Editing a minibinder against a MobA/VirD2-like nuclease domain

The target was a bacterial MobA/VirD2-like nuclease domain-containing protein.

Target sequence: MAYTKIHAITATVDKAVAYICNPDKTDESIYISSYACAPETAAIDFKYTLDHCRENSPNKAYHLIQAFAPGEVSFEEAHQIGKELADKVLEGKYSYVVTTHIDKGHVHNHIIFCAADNIERKR

Starting binder sequence: NKIIKKIKRKFIILFQIFQILLIMFKDEKNPKKRKKEVKKKLKKIVKDMIKELKKAAGKNSKEKKEVNKEIKKFKKMEKEMLKQIDELA

Predicted structure:
Amino acid sequence: MAYTKIHAITATVDKAVAYICNPDKTDESIYISSYACAPETAAIDFKYTLDHCRENSPNKAYHLIQAFAPGEVSFEEAHQIGKELADKVLEGKYSYVVTTHIDKGHVHNHIIFCAADNIERKR
Amino acid sequence: NKIIKKIKRKFIILFQIFQILLIMFKDEKNPKKRKKEVKKKLKKIVKDMIKELKKAAGKNSKEKKEVNKEIKKFKKMEKEMLKQIDELA
Repeated sequence: MAYTKIHAITATVDKAVAYICNPDKTDESIYISSYACAPETAAIDFKYTLDHCRENSPNKAYHLIQAFAPGEVSFEEAHQIGKELADKVLEGKYSYVVTTHIDKGHVHNHIIFCAADNIERKR
Repeated sequence: NKIIKKIKRKFIILFQIFQILLIMFKDEKNPKKRKKEVKKKLKKIVKDMIKELKKAAGKNSKEKKEVNKEIKKFKKMEKEMLKQIDELA
């Protein structure tokens, strides 16, 4: 059964992005995609948008984890699902990074997205 | 088969989107506006998913029948999600 978890990121956006882009333990291949940012500079890109946001909130980004049941989806399918979910939820308004990992046959997506949108500078 | 797999994929995504929408709009202080925006976004997403499934079935009458059957399930699920949104504080 697919599982979803989401939590707010208030301080360590750069560490969170680095972690999902370069996990140490599980496989040699990671699919990485981004929107309206580069994975290497996502924390800086998010900070720029947040600095121009009128709303005051401790939330800088959100970290979504999608886990899939064994054999439910292939590695490439999971990555496309993660991108489709981000596109449908965020509507092209928020910068995001999506990575897909495999750990002992269990496929996960990590999605980190900016807490403020790029167009209206709103949360 | 291929269409059944696409339908299953859409169910997975819809359930996950609902969970995310409930969290994303917590920062909206006006509860009536929060509920309205979440419901509007959910309805648009379900409508788009239905359109995508109908397109995937194309002209295949067997796949069209399967998609139409599953669309009823999507709409029932949407109604339940809309009800849960209305019950939020």

All structures and binding effects described here were predicted by computer, not measured in a laboratory.

The first design carried p.Glu52Lys. The binder's Glu52 had formed a salt bridge with target Lys88 while lying near target Glu84. Computed binding went down sharply. The complex could not be modelled reliably, but turning a partner of Lys88 into a like charge was a plausible cause.

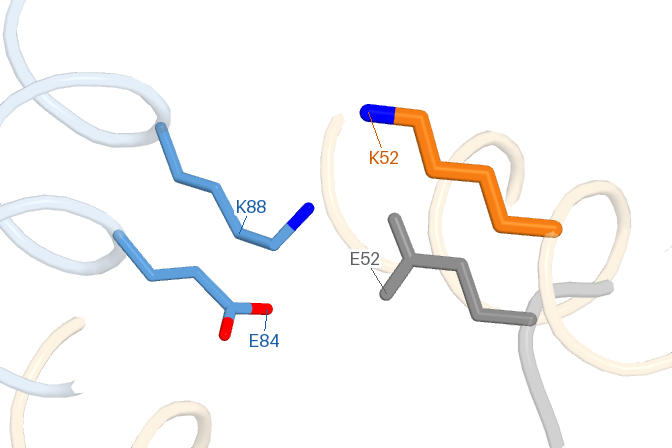
The edit p.Glu52Lys, with the old side chain gray, the new one orange, and target Glu84 and Lys88 blue. These views use one predicted model apiece and draw its polar contacts as dashes; only those that persist from model to model count as bonds in the text.

Back on the starting binder, p.Met49Phe replaced a second-helix methionine that rested against target Lys88. The edit was predicted to be harmless but no help, and was not kept. Phenylalanine touched the same lysine, which also gained a salt bridge to binder Asp48. Either hydrophobic side chain apparently sufficed.

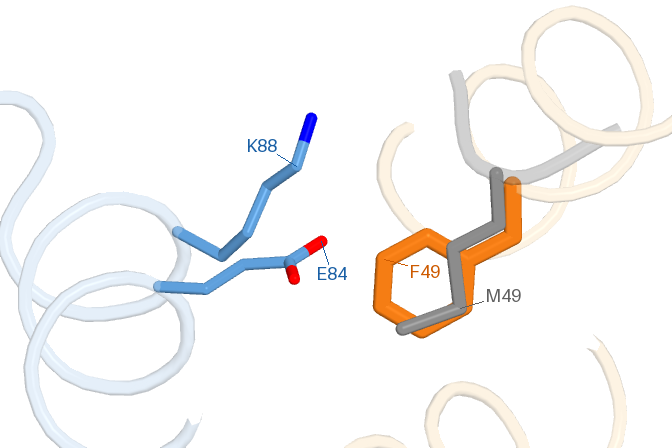
The edit p.Met49Phe beside target Glu84 and Lys88.

In the first helix, p.Gln16Ala shortened a glutamine that hydrogen-bonded to target Thr4 and Gln66 and touched Leu85. Computed binding went up, making this the best design so far. Alanine retained only the Leu85 contact, but binder Ile12 now reached target Phe68 and Ile81, and binder Lys8 hydrogen-bonded to the backbone of target Glu72. A smaller residue may have let the helix settle more snugly.

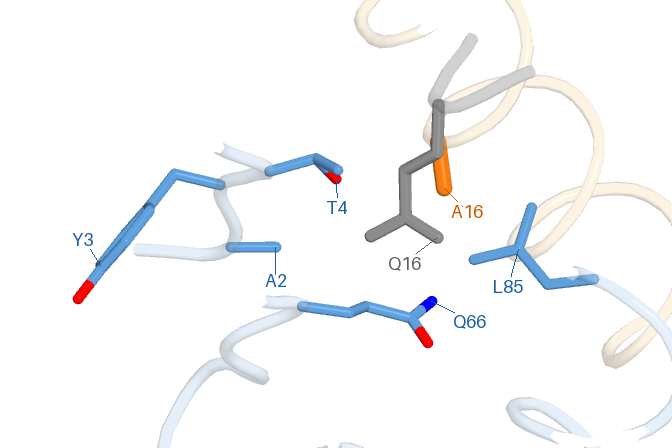
The edit p.Gln16Ala among target residues including Thr4, Gln66 and Leu85.

With Ala16 carried forward, p.Lys41Leu removed a second-helix lysine that formed a salt bridge with target Glu91 and a hydrogen bond to the backbone of target Val89. The edit was expected to hurt and was dropped. Leucine merely leaned against Glu91, and its inability to make those polar links probably explained the decline.

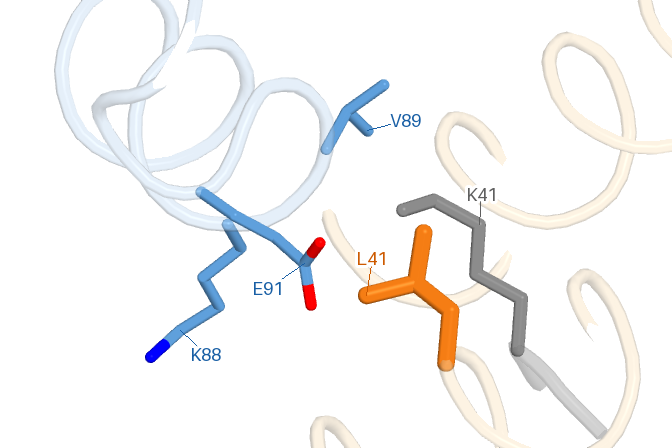
The edit p.Lys41Leu with target Lys88, Val89 and Glu91.

The edit p.Lys5Tyr changed a first-helix lysine that only grazed target Glu77. Computed binding stayed about level, so lysine remained. Tyrosine was just as loosely engaged with Glu77, suggesting that this position contributed little.

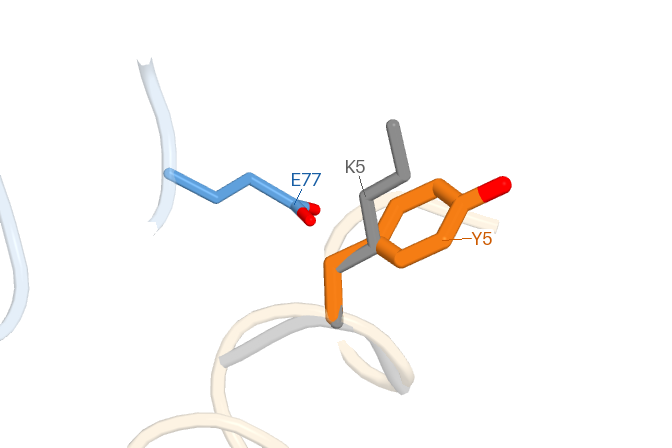
The edit p.Lys5Tyr near target Glu77.

The next design combined p.Lys5Arg, at that same marginal contact, with p.Ala16Thr, where alanine touched target Leu85. The pair was predicted to be harmful and was set aside. Binder Arg5 formed a salt bridge with target Glu77, and binder Thr16 added contact with target Thr4 and a hydrogen bond to Gln66. However, binder Ile12 lost target Phe68, and binder Ile20 lost Thr4. Branched threonine may have nudged the helix away, though this design did not separate the edits.

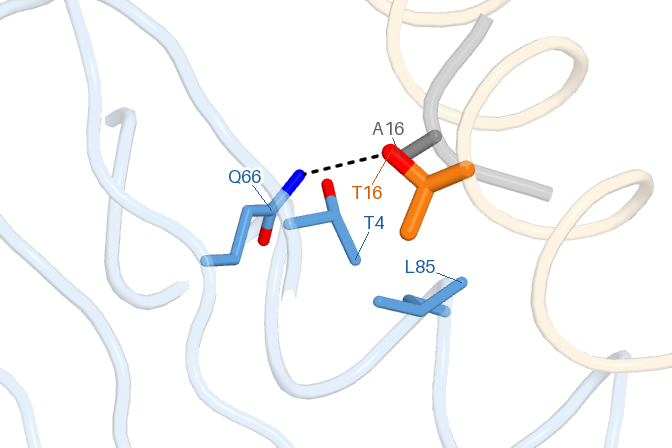
The edit p.Ala16Thr with target Thr4, Gln66 and Leu85.

Another pair, p.Ala16Ser and p.Ile23Ala, altered first-helix residues that touched target Leu85 and Ile6, respectively. Together they were expected to help, and both passed into the best design so far. Binder Ser16 hydrogen-bonded to target Thr4 and Gln66 while staying against Leu85, whereas binder Ala23 hardly reached Ile6. Serine plausibly offered glutamine's hydrogen bonding without its bulk, but the gain could not be assigned to either edit alone.

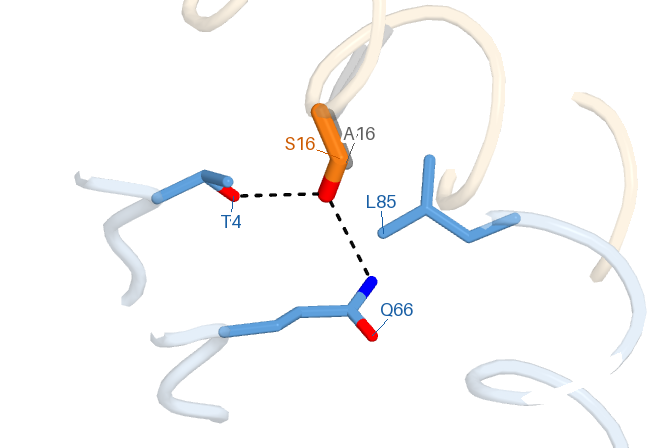
The edit p.Ala16Ser with target Thr4, Gln66 and Leu85.

On that background, p.Gln19Pro replaced a first-helix glutamine hydrogen-bonded to the backbone and side chain of target Thr4. Computed binding went down, and glutamine stayed. Proline only skimmed target Thr4 and Ile6, and binder Ile12 and Ile13 lost some packing. The missing hydrogen bonds probably mattered, as might proline's tendency to bend a helix.

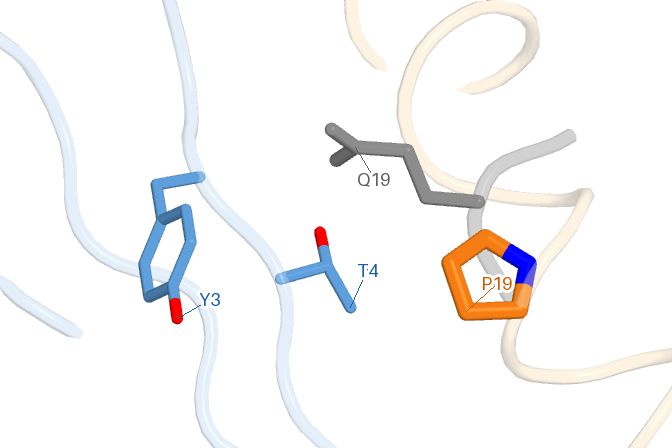
The edit p.Gln19Pro beside target Tyr3 and Thr4.

The edits p.Ile17Gln and p.Glu52Ser involved both helices. Binder Ile17 had nestled against target Leu85 and Lys88, and binder Glu52 had paired with that lysine's charge. This combination was predicted to be very harmful and was discarded. Gln17 touched only Lys88, Ser52 had no lasting partner, and binder Lys41 lost its hold on target Val89. Giving up both a hydrophobic contact and a salt bridge likely loosened this region.

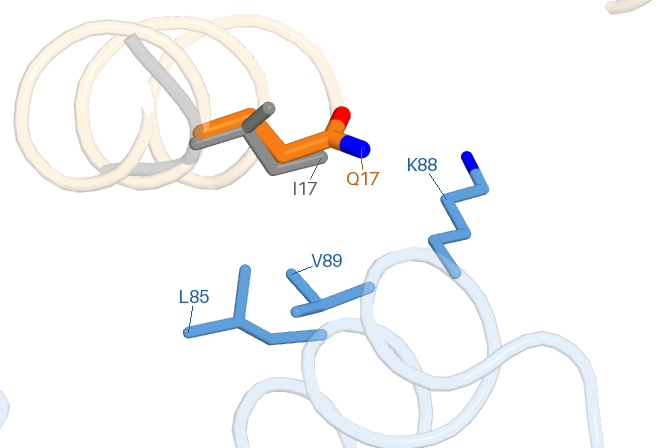
The edit p.Ile17Gln with target Leu85, Lys88 and Val89.

Next came p.Ile12Glu and p.Ile20Phe in the first helix. Binder Ile12 had touched target Phe68, Glu72 and Ile81, while binder Ile20 met target Thr4, Leu64 and Leu85. Computed binding went down steeply, and neither edit was kept. Glu12 lost the packing and put a negative charge near Glu72. Phe20 spread onto target Val89, Leu90 and Phe113, but binder Gln19 and Lys41 lost their hydrogen bonds to the target's backbone. Repulsion, crowding or both may have outweighed the wider hydrophobic contact.

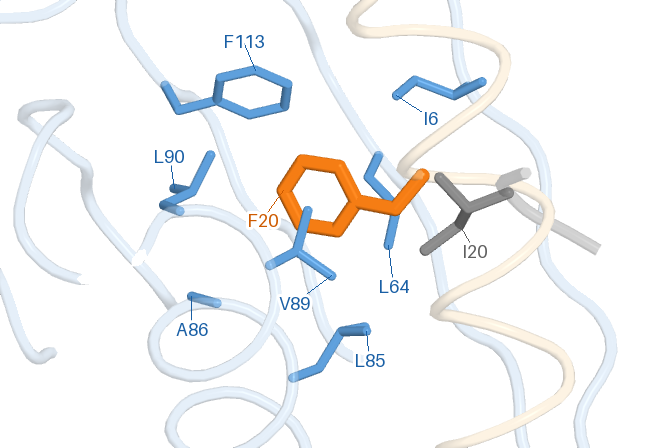
The edit p.Ile20Phe among target residues including Leu64, Leu85, Val89, Leu90 and Phe113.

A design with p.Gln19Trp and p.Ala23Leu enlarged the glutamine bonded to target Thr4 and the alanine just within reach of target Ile6. It was expected to hurt considerably and was not carried forward. Binder Leu23 made firmer contact with Ile6, but binder Trp19 found no stable partner. As with proline, losing the hydrogen bonds to Thr4 was a likely cost.

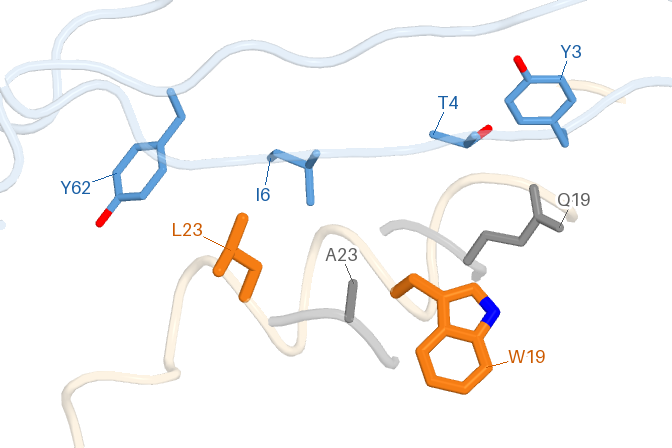
The edits p.Gln19Trp and p.Ala23Leu with target Tyr3, Thr4, Ile6 and Tyr62.

The edit p.Met24Ile changed a first-helix methionine that had no persistent target contact in the best design so far. It was predicted to be harmful, so methionine remained. Isoleucine did not engage the target either, and binder Ile12 lost target Phe68. The local contacts did not explain the result.

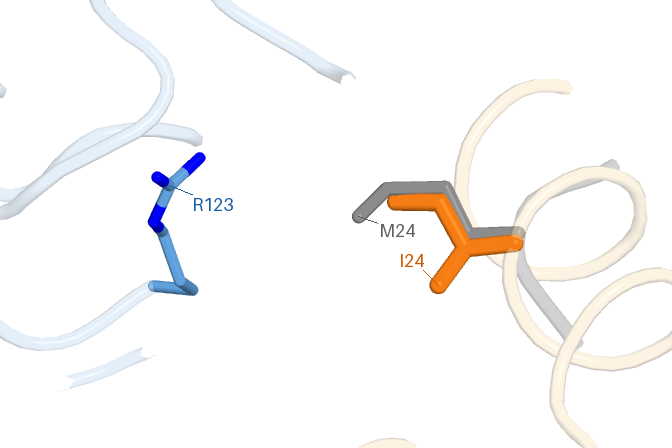
The edit p.Met24Ile with target Arg123.

Also in the first helix, p.Lys10Tyr was paired with p.Ile17Val. Binder Lys10 had formed a salt bridge with target Glu84 near the like charge of target Lys88, and binder Ile17 had touched target Leu85 and Lys88. Computed binding hardly moved, and the pair was left behind. Tyr10 lay against Lys88, Val17 made only faint contacts, and binder Arg9 took over the bridge to Glu84, perhaps offsetting the losses.

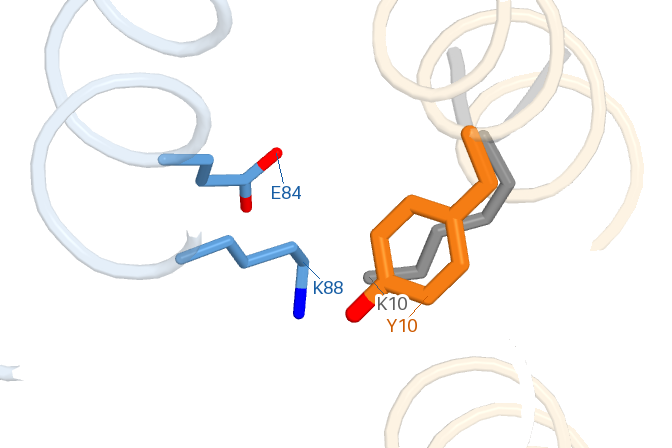
The edit p.Lys10Tyr beside target Glu84 and Lys88.

On its own, p.Lys5Arg replaced the lysine that brushed target Glu77. It was predicted to be harmless, without a benefit, and was not adopted. Arginine again formed a salt bridge with Glu77, possibly too exposed to water to be worth much. This pointed toward threonine as the problem in the earlier pairing, although the background had since changed.

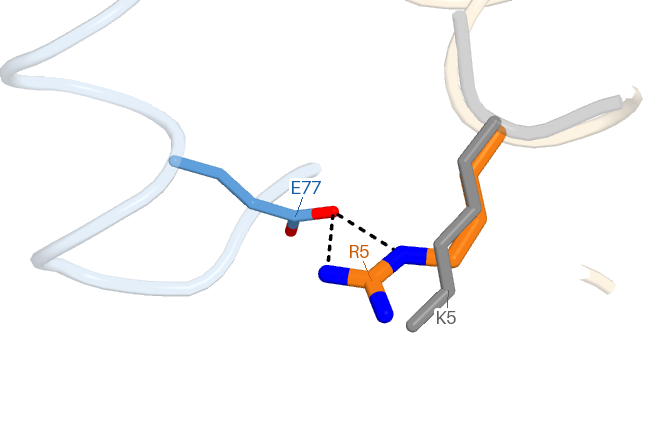
The edit p.Lys5Arg near target Glu77.

The combination of p.Lys10Arg and p.Met24Ala changed the lysine paired with target Glu84 and the methionine that lacked a steady partner. Computed binding went far down, and both edits were dropped. Binder Arg10 preserved the salt bridge and binder Ala24 stayed unengaged, so the contacts offered no clear cause. Given the isoleucine result, Met24 may have supported the binder's own shape.

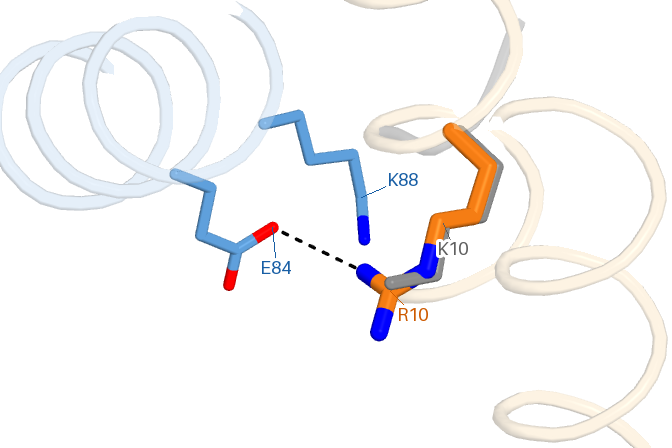
The edit p.Lys10Arg beside target Glu84 and Lys88.

The edits p.Ser16Asp and p.Met49Leu replaced the serine bonded to target Thr4 and Gln66 and the methionine against target Lys88. They were expected to hurt greatly and were not kept. Both new residues retained those partners, but binder Ile12 and Ile13 lost some packing, and binder Gln19 lost its bond to the Thr4 backbone. Aspartate's charge and extra size may have suited this snug site poorly, though leucine could have contributed.

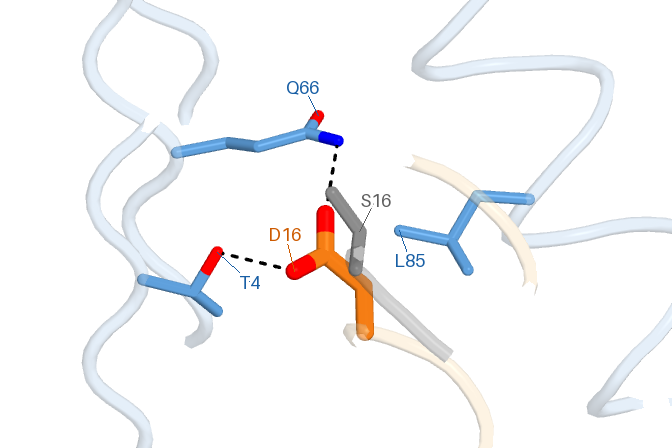
The edit p.Ser16Asp with target Thr4, Gln66 and Leu85.

The best design overall differed from the start by p.Gln16Ser and p.Ile23Ala. Its computed binding was far better, and its interface was modelled with confidence.

Final binder sequence: NKIIKKIKRKFIILFSIFQILLAMFKDEKNPKKRKKEVKKKLKKIVKDMIKELKKAAGKNSKEKKEVNKEIKKFKKMEKEMLKQIDELA

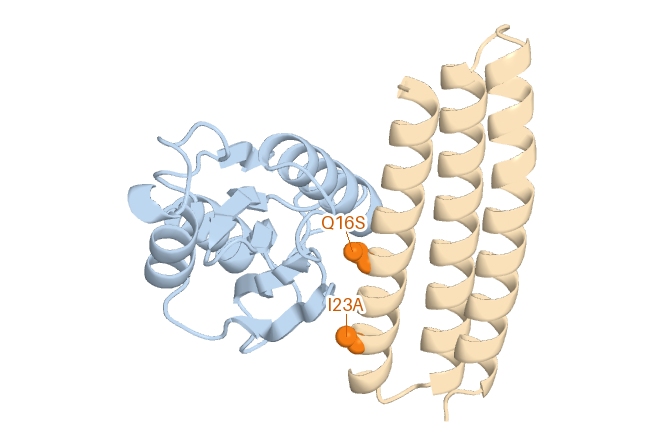
The final complex, with the target pale blue, the binder pale orange, and the side chains from p.Gln16Ser and p.Ile23Ala as orange spheres.

The predictions favored a binder helix that laid hydrophobic side chains, here Ile12, Ile13, Ile17 and Ile20, across target Leu64, Phe68, Ile81 and Leu85. Alongside them, they favored a small, uncharged, unbranched residue at binder position 16 and a hydrogen-bonding Gln19 facing target Thr4. On the second helix, they favored a positive Lys41 for target Glu91 and the Val89 backbone, and a negative Glu52 for target Lys88. Binder position 49 accepted methionine or phenylalanine, position 5 was tolerant, and Met24 was best left alone.

The predictions argued against reversing the charge at binder position 52 or removing the polar links at 19 and 41. On evidence from paired edits only, they also disfavored acidic residues at 12 or 16, a polar residue at 17 and a bulky ring at 20. New contacts tended not to improve computed binding when they came at the expense of existing ones.